The target was a DUF2218 domain-containing protein from Alcanivorax.

Target sequence: MFTTSATILTEQGQRLITRLGRHWGHKFDVTLSETELYIPFSATSHSRLTLNEGGLTAQISAAEPERLSTLKQVLTDHLQRFAKDQTLVFPWSD

Starting minibinder sequence: QDYEREFERIFRRFERIGEGDERGFRRADRDYLRVFRKAFRRYERLMERARAGEDPREARREARRLRRILRRFYLKRYGGEEARRKFERLFEDY

The two are predicted to dock like this:
């Protein structure tokens, strides 16, 4: 299992997980709480976004490194698309 | 199956949910998303069948019918010009 994480500095964390959860809830069986969004992309890949005081931490897990690379790009693009008037920075740990 | 009838049943529940009935609304919304995901997965399987050359005309015809049903109820749920763009984005790879 390959994993990576990024802590994104933003004041929009709540707004981002709500909008992303609404979007991907149409395609995946997501779980959304006040502080966390879980996205099961497949049986072998998922992401968890957790709110914290500085913003949100995105974690991605996948069975294959190419899948992990794809999901980093996908999640980066979607979060940036939903962000309002802010360019986000994604310091992926891998 | 008959996704149109399933959606119609759910939307009659939305119409009957009184002001302030947050639990009822969340339950109906959960059911809406479940039916949407089921129909969307069938759409994907039909497109895969079409690409594999297995009755491709029929598979594409049925897929187009499902997409029209999904669009109708997505727009009924959310509405507006923004909803149209968001619906189309669901048919990207993610």
């Amino acid at each position: 299992m390959f994993t990576t994480s990024a802590t994104i500095l933003t004041e929009q964390g709540q707004r981002l997980i709500t909008r992303l959860g609404r979007h991907w809830g149409h395609k995946f069986d997501v779980t959304l709480s006040e502080t966390e969004l879980y996205i099961p992309f497949s049986a072998t890949s998922h992401s968890r976004l957790t709110l914290n005081e500085g913003g949100l931490t995105a974690q991605i897990s996948a069975a294959e490194p190419e899948r992990l690379s794809t999901l980093k790009q996908v999640l980066t693009d979607h979060l940036q698309r939903f962000a309002k008037d802010q360019t986000l920075v994604f310091p992926w740990s891998d | 199956q008959d996704y149109e009838r399933e959606f119609e049943r759910i939307f009659r529940r939305f119409e009957r949910i009184g002001e302030g009935d947050e639990r009822g609304f969340r339950r109906a919304d959960r059911d809406y998303l479940r039916v949407f995901r089921k129909a969307f997965r069938r759409y994907e399987r039909l497109m895969e069948r079409a690409r594999a050359g297995e009755d491709p005309r029929e598979a594409r015809r049925e897929a187009r019918r499902l997409r029209r049903i999904l669009r109708r109820f997505y727009l009924k749920r959310y509405g507006g010009e923004e909803a149209r763009r968001k619906f189309e984005r669901l048919f990207e790879d993610y």

All structures and binding outcomes here are computed predictions, with no affinity measurements behind them.

The first candidate carried R37Y+E92D. In the binder's second helix, R37 lay against target residues H26 through D29, hydrogen-bonding to the backbone of G25 and forming a salt bridge with D29. In the binder's tail, E92 made a backbone hydrogen bond to target K27 and a salt bridge with target R81. The candidate ranked far below the starting design, which remained the baseline, and no reliable bound structure emerged. Tyrosine cannot supply arginine's positive charge and aspartate has less reach than glutamate, so either mutation could have been responsible.

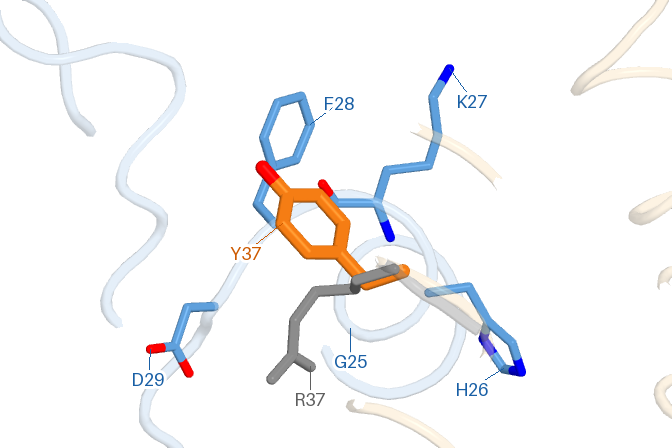
R37Y is superimposed on the baseline pose beside target residues G25 to D29, with the old side chain gray, the new one orange and the target blue. Only one of the repeated predictions is pictured each time, with dashes for its possible hydrogen bonds; the text follows the consensus of the predictions, so the two can differ.

F40D+Y94Q changed two aromatic residues of the binder. F40, in helix 2, rested on target K27. The terminal Y94 packed against target F28, F41, L71 and V74, hydrogen-bonded to R67, and made backbone hydrogen bonds with H23, W24 and H78. The pair was predicted to be very harmful, and the binder could not be placed with confidence. Both mutations replaced a ring with a smaller polar group, which probably sacrificed nonpolar packing.

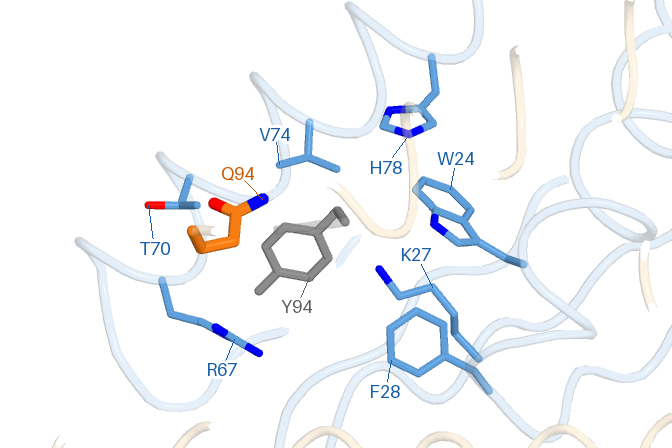
Y94Q is overlaid on the baseline pose among target W24, K27, F28, R67, T70, V74 and H78.

E92K, on its own, reversed the charge of the binder glutamate that engaged target K27 and R81. It ranked much lower. The lysine found no stable partner, binder Y78 lost its packing on target R22, and binder Y94 lost its backbone bond to target H23. A positive side chain was probably unwelcome near two positive target residues, and its effect appeared to spread beyond the mutated position.

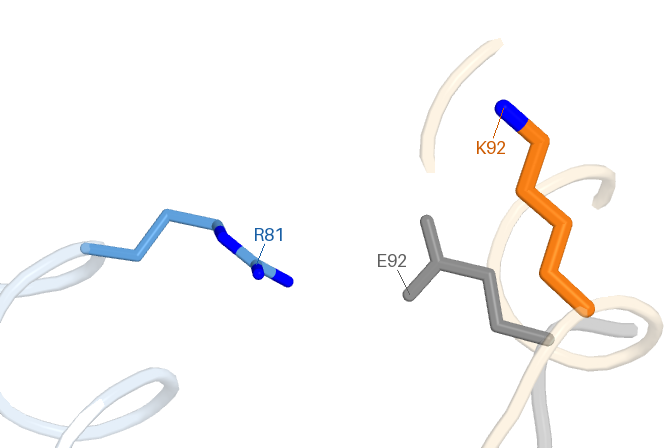
E92K is shown with target R81.

Y32I+F36Y altered two residues of binder helix 2 that packed against target H26, with Y32 also hydrogen-bonding to it. The result was a far worse ranking and an uncertain binding arrangement. Isoleucine lacks both the ring and the hydroxyl of Y32, while tyrosine adds a hydroxyl that position 36 may have had no room for. Either change could have spoiled the fit around the histidine.

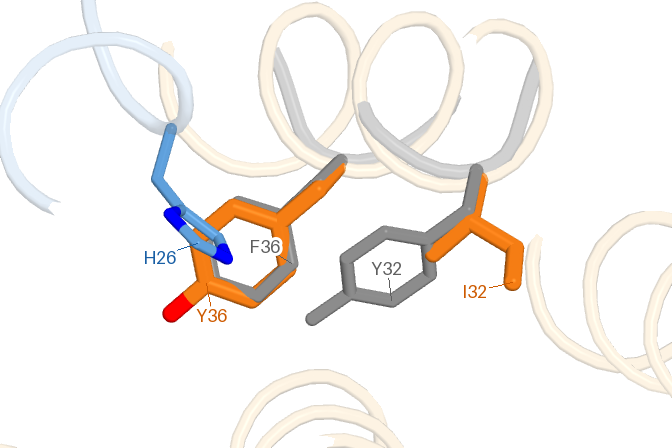
Y32I+F36Y is superimposed on the baseline pose around target H26.

D93P changed a residue in the binder's tail that only grazed target K27. This mutation was predicted to be helpful, and the candidate became the new baseline. Proline touched K27 just as lightly, so direct contacts did not explain the gain. Because its ring restricts backbone rotation, it may have steadied the tail between E92 and Y94. The salt bridge from binder E92 to target R81 was absent in this baseline, which suggested that the bridge itself was dispensable.

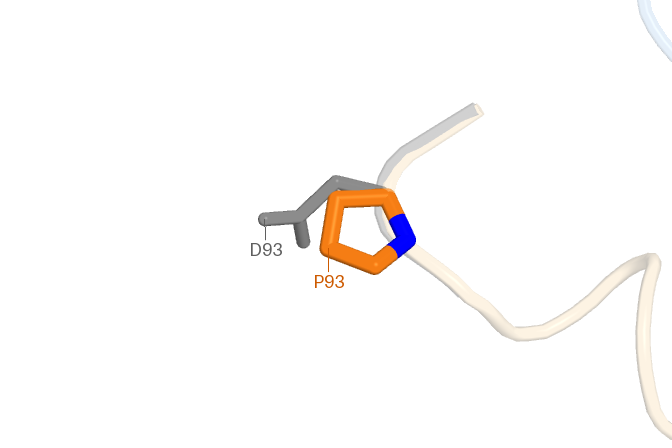
D93P is shown alone, with no target residue near enough to be drawn.

The next candidate added F40H+Y94R, replacing the binder phenylalanine that lay on target K27 and the tyrosine that packed among target F28, F41, L71 and V74. It ranked far worse than the baseline and yielded no trustworthy complex. Histidine is smaller and more polar than phenylalanine, and arginine would bring positive charge close to target K27 and R67. Both were plausible liabilities, but their effects could not be separated.

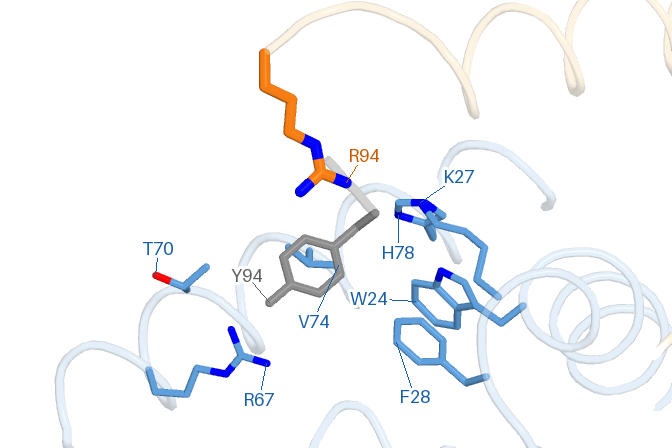
Y94R is overlaid on the baseline pose with target W24, K27, F28, R67, T70, V74 and H78.

R89H+E92H introduced two histidines. R89, in binder helix 4, had packed against target R81 despite their like charges, and E92 had made its backbone bond to target K27. The candidate ranked lower. H89 packed on target H78 and R81 and hydrogen-bonded to R81, while H92 kept the backbone bond. These contacts looked reasonable and did not account for the decline, although removing a negative charge from a positive neighborhood may have contributed.

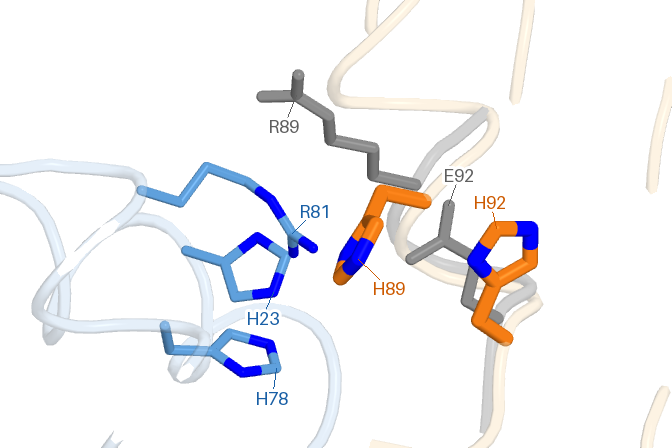
R89H+E92H is shown with target H23, H78 and R81.

In Y74R+Y94I, the binder gave up a helix 3 tyrosine that packed on target H26, together with the terminal tyrosine and its broad nonpolar contact. The combination was predicted to be strongly harmful, and the modelled placement was unreliable. Arginine may have been a poor substitute for a ring beside H26. Isoleucine kept position 94 hydrophobic, but its short, branched shape could not be expected to fill the same space.

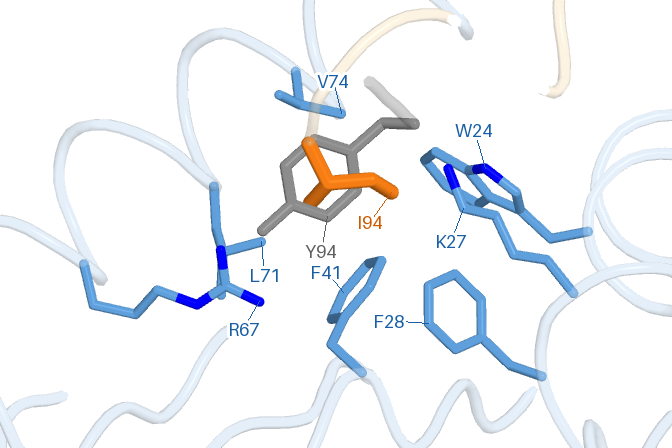
Y94I is shown among target W24, K27, F28, F41, R67, L71 and V74.

F40L+L90M exchanged hydrophobic residues for other hydrophobic residues. Binder F40 touched target K27, while L90, in helix 4, packed on target H23, H26 and K27 and made a backbone hydrogen bond to K27. The ranking fell sharply, with no dependable pose to inspect. Since both mutations preserved nonpolar character, side-chain shape probably mattered at one or both positions.

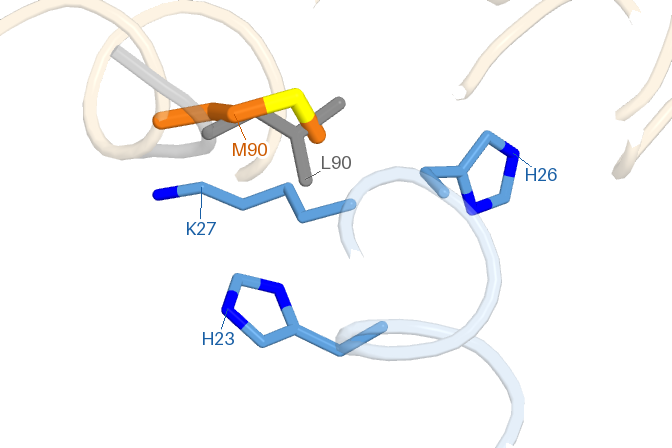
L90M is superimposed on the baseline pose beside target H23, H26 and K27.

R37E+Y78G replaced the binder arginine paired with target D29 and the helix 3 tyrosine that lay against target R22 and H26. This candidate ranked much worse, and its position on the target was unresolved. Glutamate would turn the attraction to D29 into repulsion. Glycine would remove the packing at position 78 altogether and could also loosen the helix.

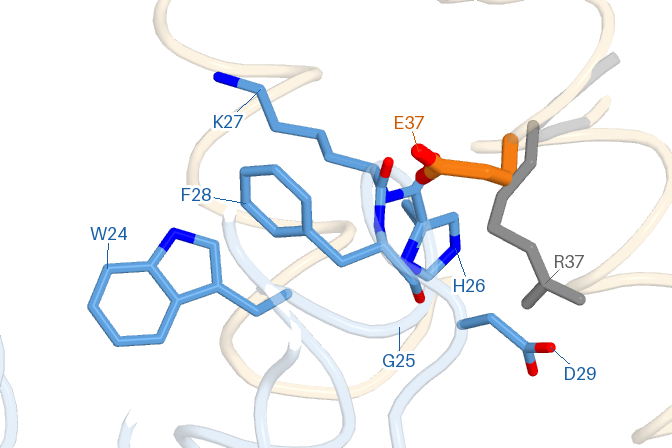
R37E is overlaid on the baseline pose alongside target residues W24 to D29.

Y78W+L90F enlarged two binder side chains bordering target H26. Y78 had also touched target R22, and L90 had also touched target H23 and K27. The prediction was that the pair would be very harmful. W78 retained both packing partners, whereas F90 kept its contacts with H26 and K27 but lost H23. That small change hardly explained so large a drop, although the bulkier rings may have crowded a closely fitted site.

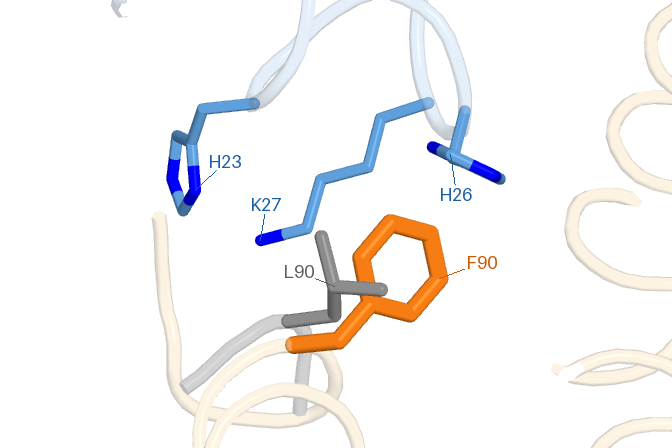
L90F is shown with target H23, H26 and K27.

K86E+Y94Q reversed the charge of a lysine in binder helix 4 that sat near the positive target R19, and again replaced the extensively packed terminal tyrosine. The pair was predicted to be harmless, ranking about level with the baseline, which was kept. E86 formed a salt bridge with target R19 and packed on target F82. Q94 only brushed the target, and binder E92 lost its backbone bond to target K27.

A gain at position 86 may have offset a loss in the tail, or Y94 may have mattered less than its many contacts implied. In either case, the tyrosine was not indispensable in this background. That cast some suspicion on F40D in the earlier F40D+Y94Q candidate, although that candidate also lacked P93.

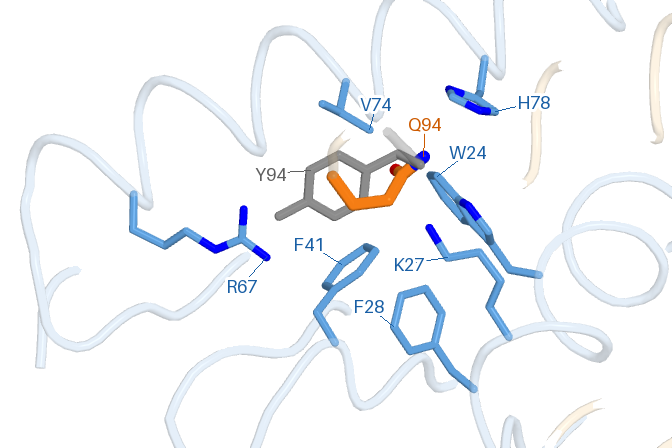
Y94Q is shown among target W24, K27, F28, F41, R67, V74 and H78.

F40M+R89V changed the binder ring resting on target K27 and the binder arginine lying against target R81. It ranked far lower. M40 no longer packed on K27 and made only glancing contact with target H26, while V89 packed on target H23 instead of R81. Methionine apparently failed to reproduce the ring's flat surface, and valine may have been too short to reach R81, besides being less favorable in a helix.

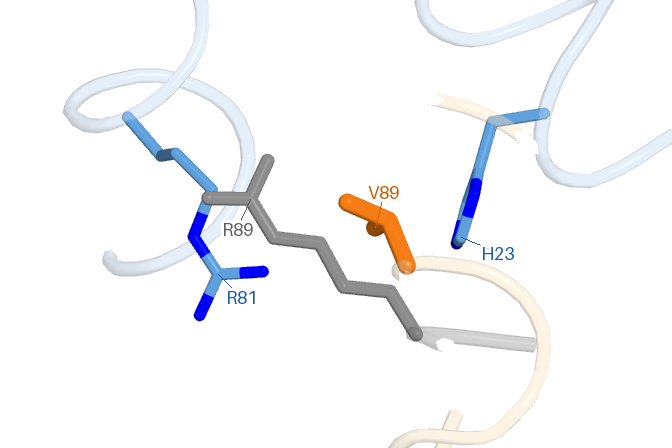
R89V is shown with target H23 and R81.

R37V+E92D shortened both the binder arginine that spanned target G25 to D29 and the glutamate whose backbone bonded to target K27. A much worse ranking followed, without a credible bound arrangement. Valine offers neither the length nor the charge needed to pair with D29. This fitted the other losses of R37, but each of those candidates also carried a second mutation, so the arginine's own contribution remained an inference.

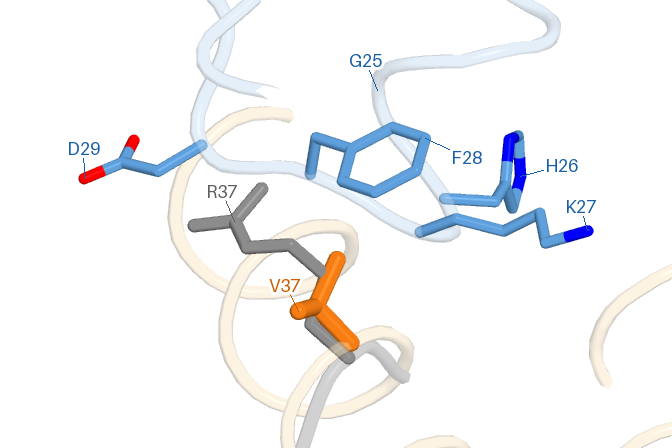
R37V is superimposed on the baseline pose beside target residues G25 to D29.

P93W replaced the proline in the binder's tail, which had little contact beyond a light touch on target K27. The mutation was predicted to be severely harmful. Tryptophan merely skimmed target T70 and V74. Meanwhile, binder E92 and Y94 lost their backbone bonds to target K27 and W24, respectively, and binder Y78 lost its packing on target R22. With both aspartate and tryptophan ranking below proline, position 93 seemed to serve more by shaping the tail than by touching the target.

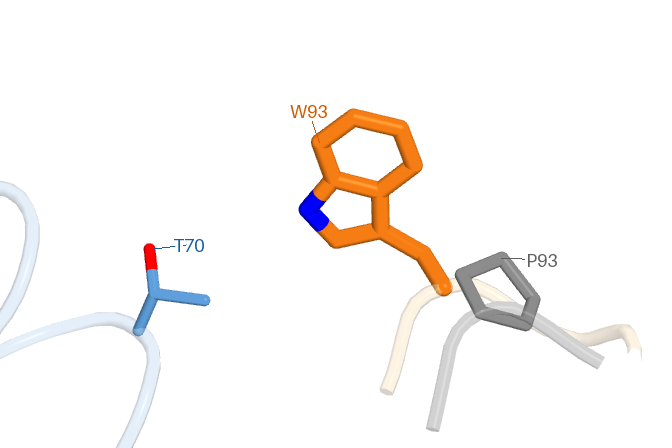
P93W is shown near target T70.

F40Q+Y74N put polar amides in place of the binder rings that packed on target K27 and H26, respectively. The candidate ranked far worse, and no convincing complex was obtained. Amides can form hydrogen bonds, but they offer little nonpolar surface to a histidine ring or to the hydrocarbon stem of a lysine, so lost packing was a likely cause.

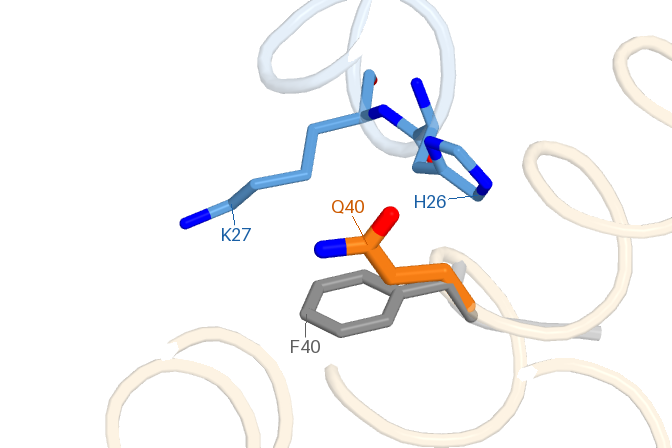
F40Q is overlaid on the baseline pose with target H26 and K27.

I17V+R89M combined a change in a binder loop that had no lasting target contact with replacement of the arginine pressed against target R81. The candidate ranked higher and became the baseline. V17 still made no steady contact, but M89 packed on target H78, R81 and F82, and binder K86 gained packing on F82. There were apparent costs, as binder E92 came near the like-charged target D77, and binder Y94 lost its bonds to target W24 and R67 and its packing on L71.

Methionine probably suited the site because it kept a long, flexible side chain while removing the repulsion from R81. Valine and histidine, both present in lower-ranking candidates, lack that combination of length and flexibility. Nevertheless, R89M was never tested alone, and a contribution from I17V could not be excluded.

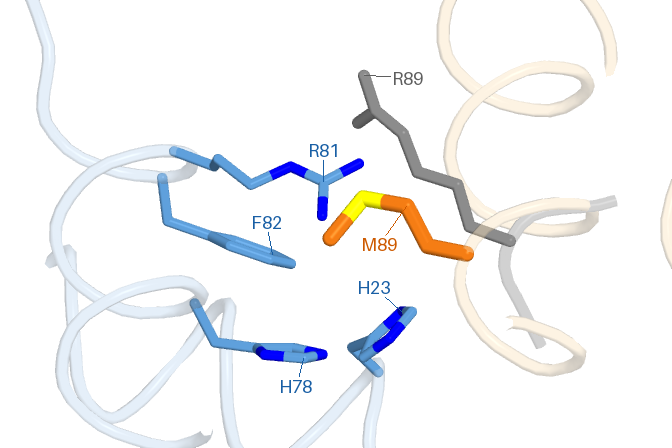
R89M is shown with target H23, H78, R81 and F82.

The best design overall thus carried I17V+R89M+D93P. It ranked above the starting design and had a confidently predicted interface.

Final sequence: QDYEREFERIFRRFERVGEGDERGFRRADRDYLRVFRKAFRRYERLMERARAGEDPREARREARRLRRILRRFYLKRYGGEEARRKFEMLFEPY

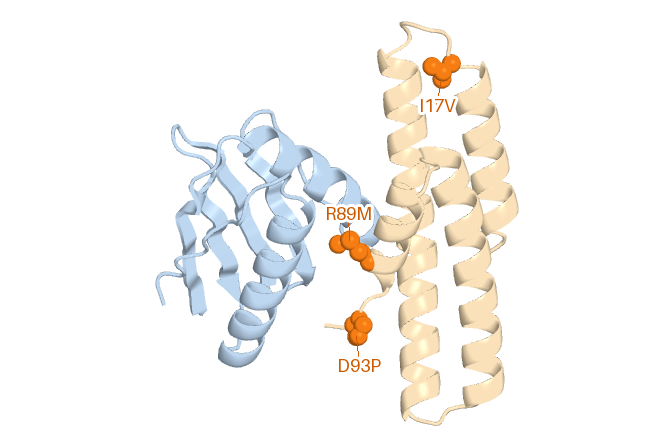
The final complex is shown with the target pale blue, the binder pale orange and the side chains that differ from the start as orange spheres.

The predictions favored a binder that closely surrounded target H26 and K27. Binder Y32, L33, F36, Y74 and Y78 enclosed H26, with Y32 and Y78 hydrogen-bonding to it, while F40 lay on K27 and L90 touched both. R37 supplied the length and positive charge to reach target D29. Every candidate that altered these aromatic residues, L90 or R37 ranked far lower, though always with two mutations at once, so the evidence supported preserving the group more firmly than any one member.

At the edges, the predictions favored a long, uncharged side chain at binder position 89 against target H78, R81 and F82, and proline at position 93. Acidic residues appeared to suit target R19 and R81, which paired with binder E82 and E92 in the final model. Y94 ended with only a hydrogen bond to target K27 and packing on V74, and seemed more negotiable than the core. The changes to avoid were lysine at position 92, tryptophan at position 93, and substitutions that altered the size or polarity of the side chains fitted around target H26 and K27.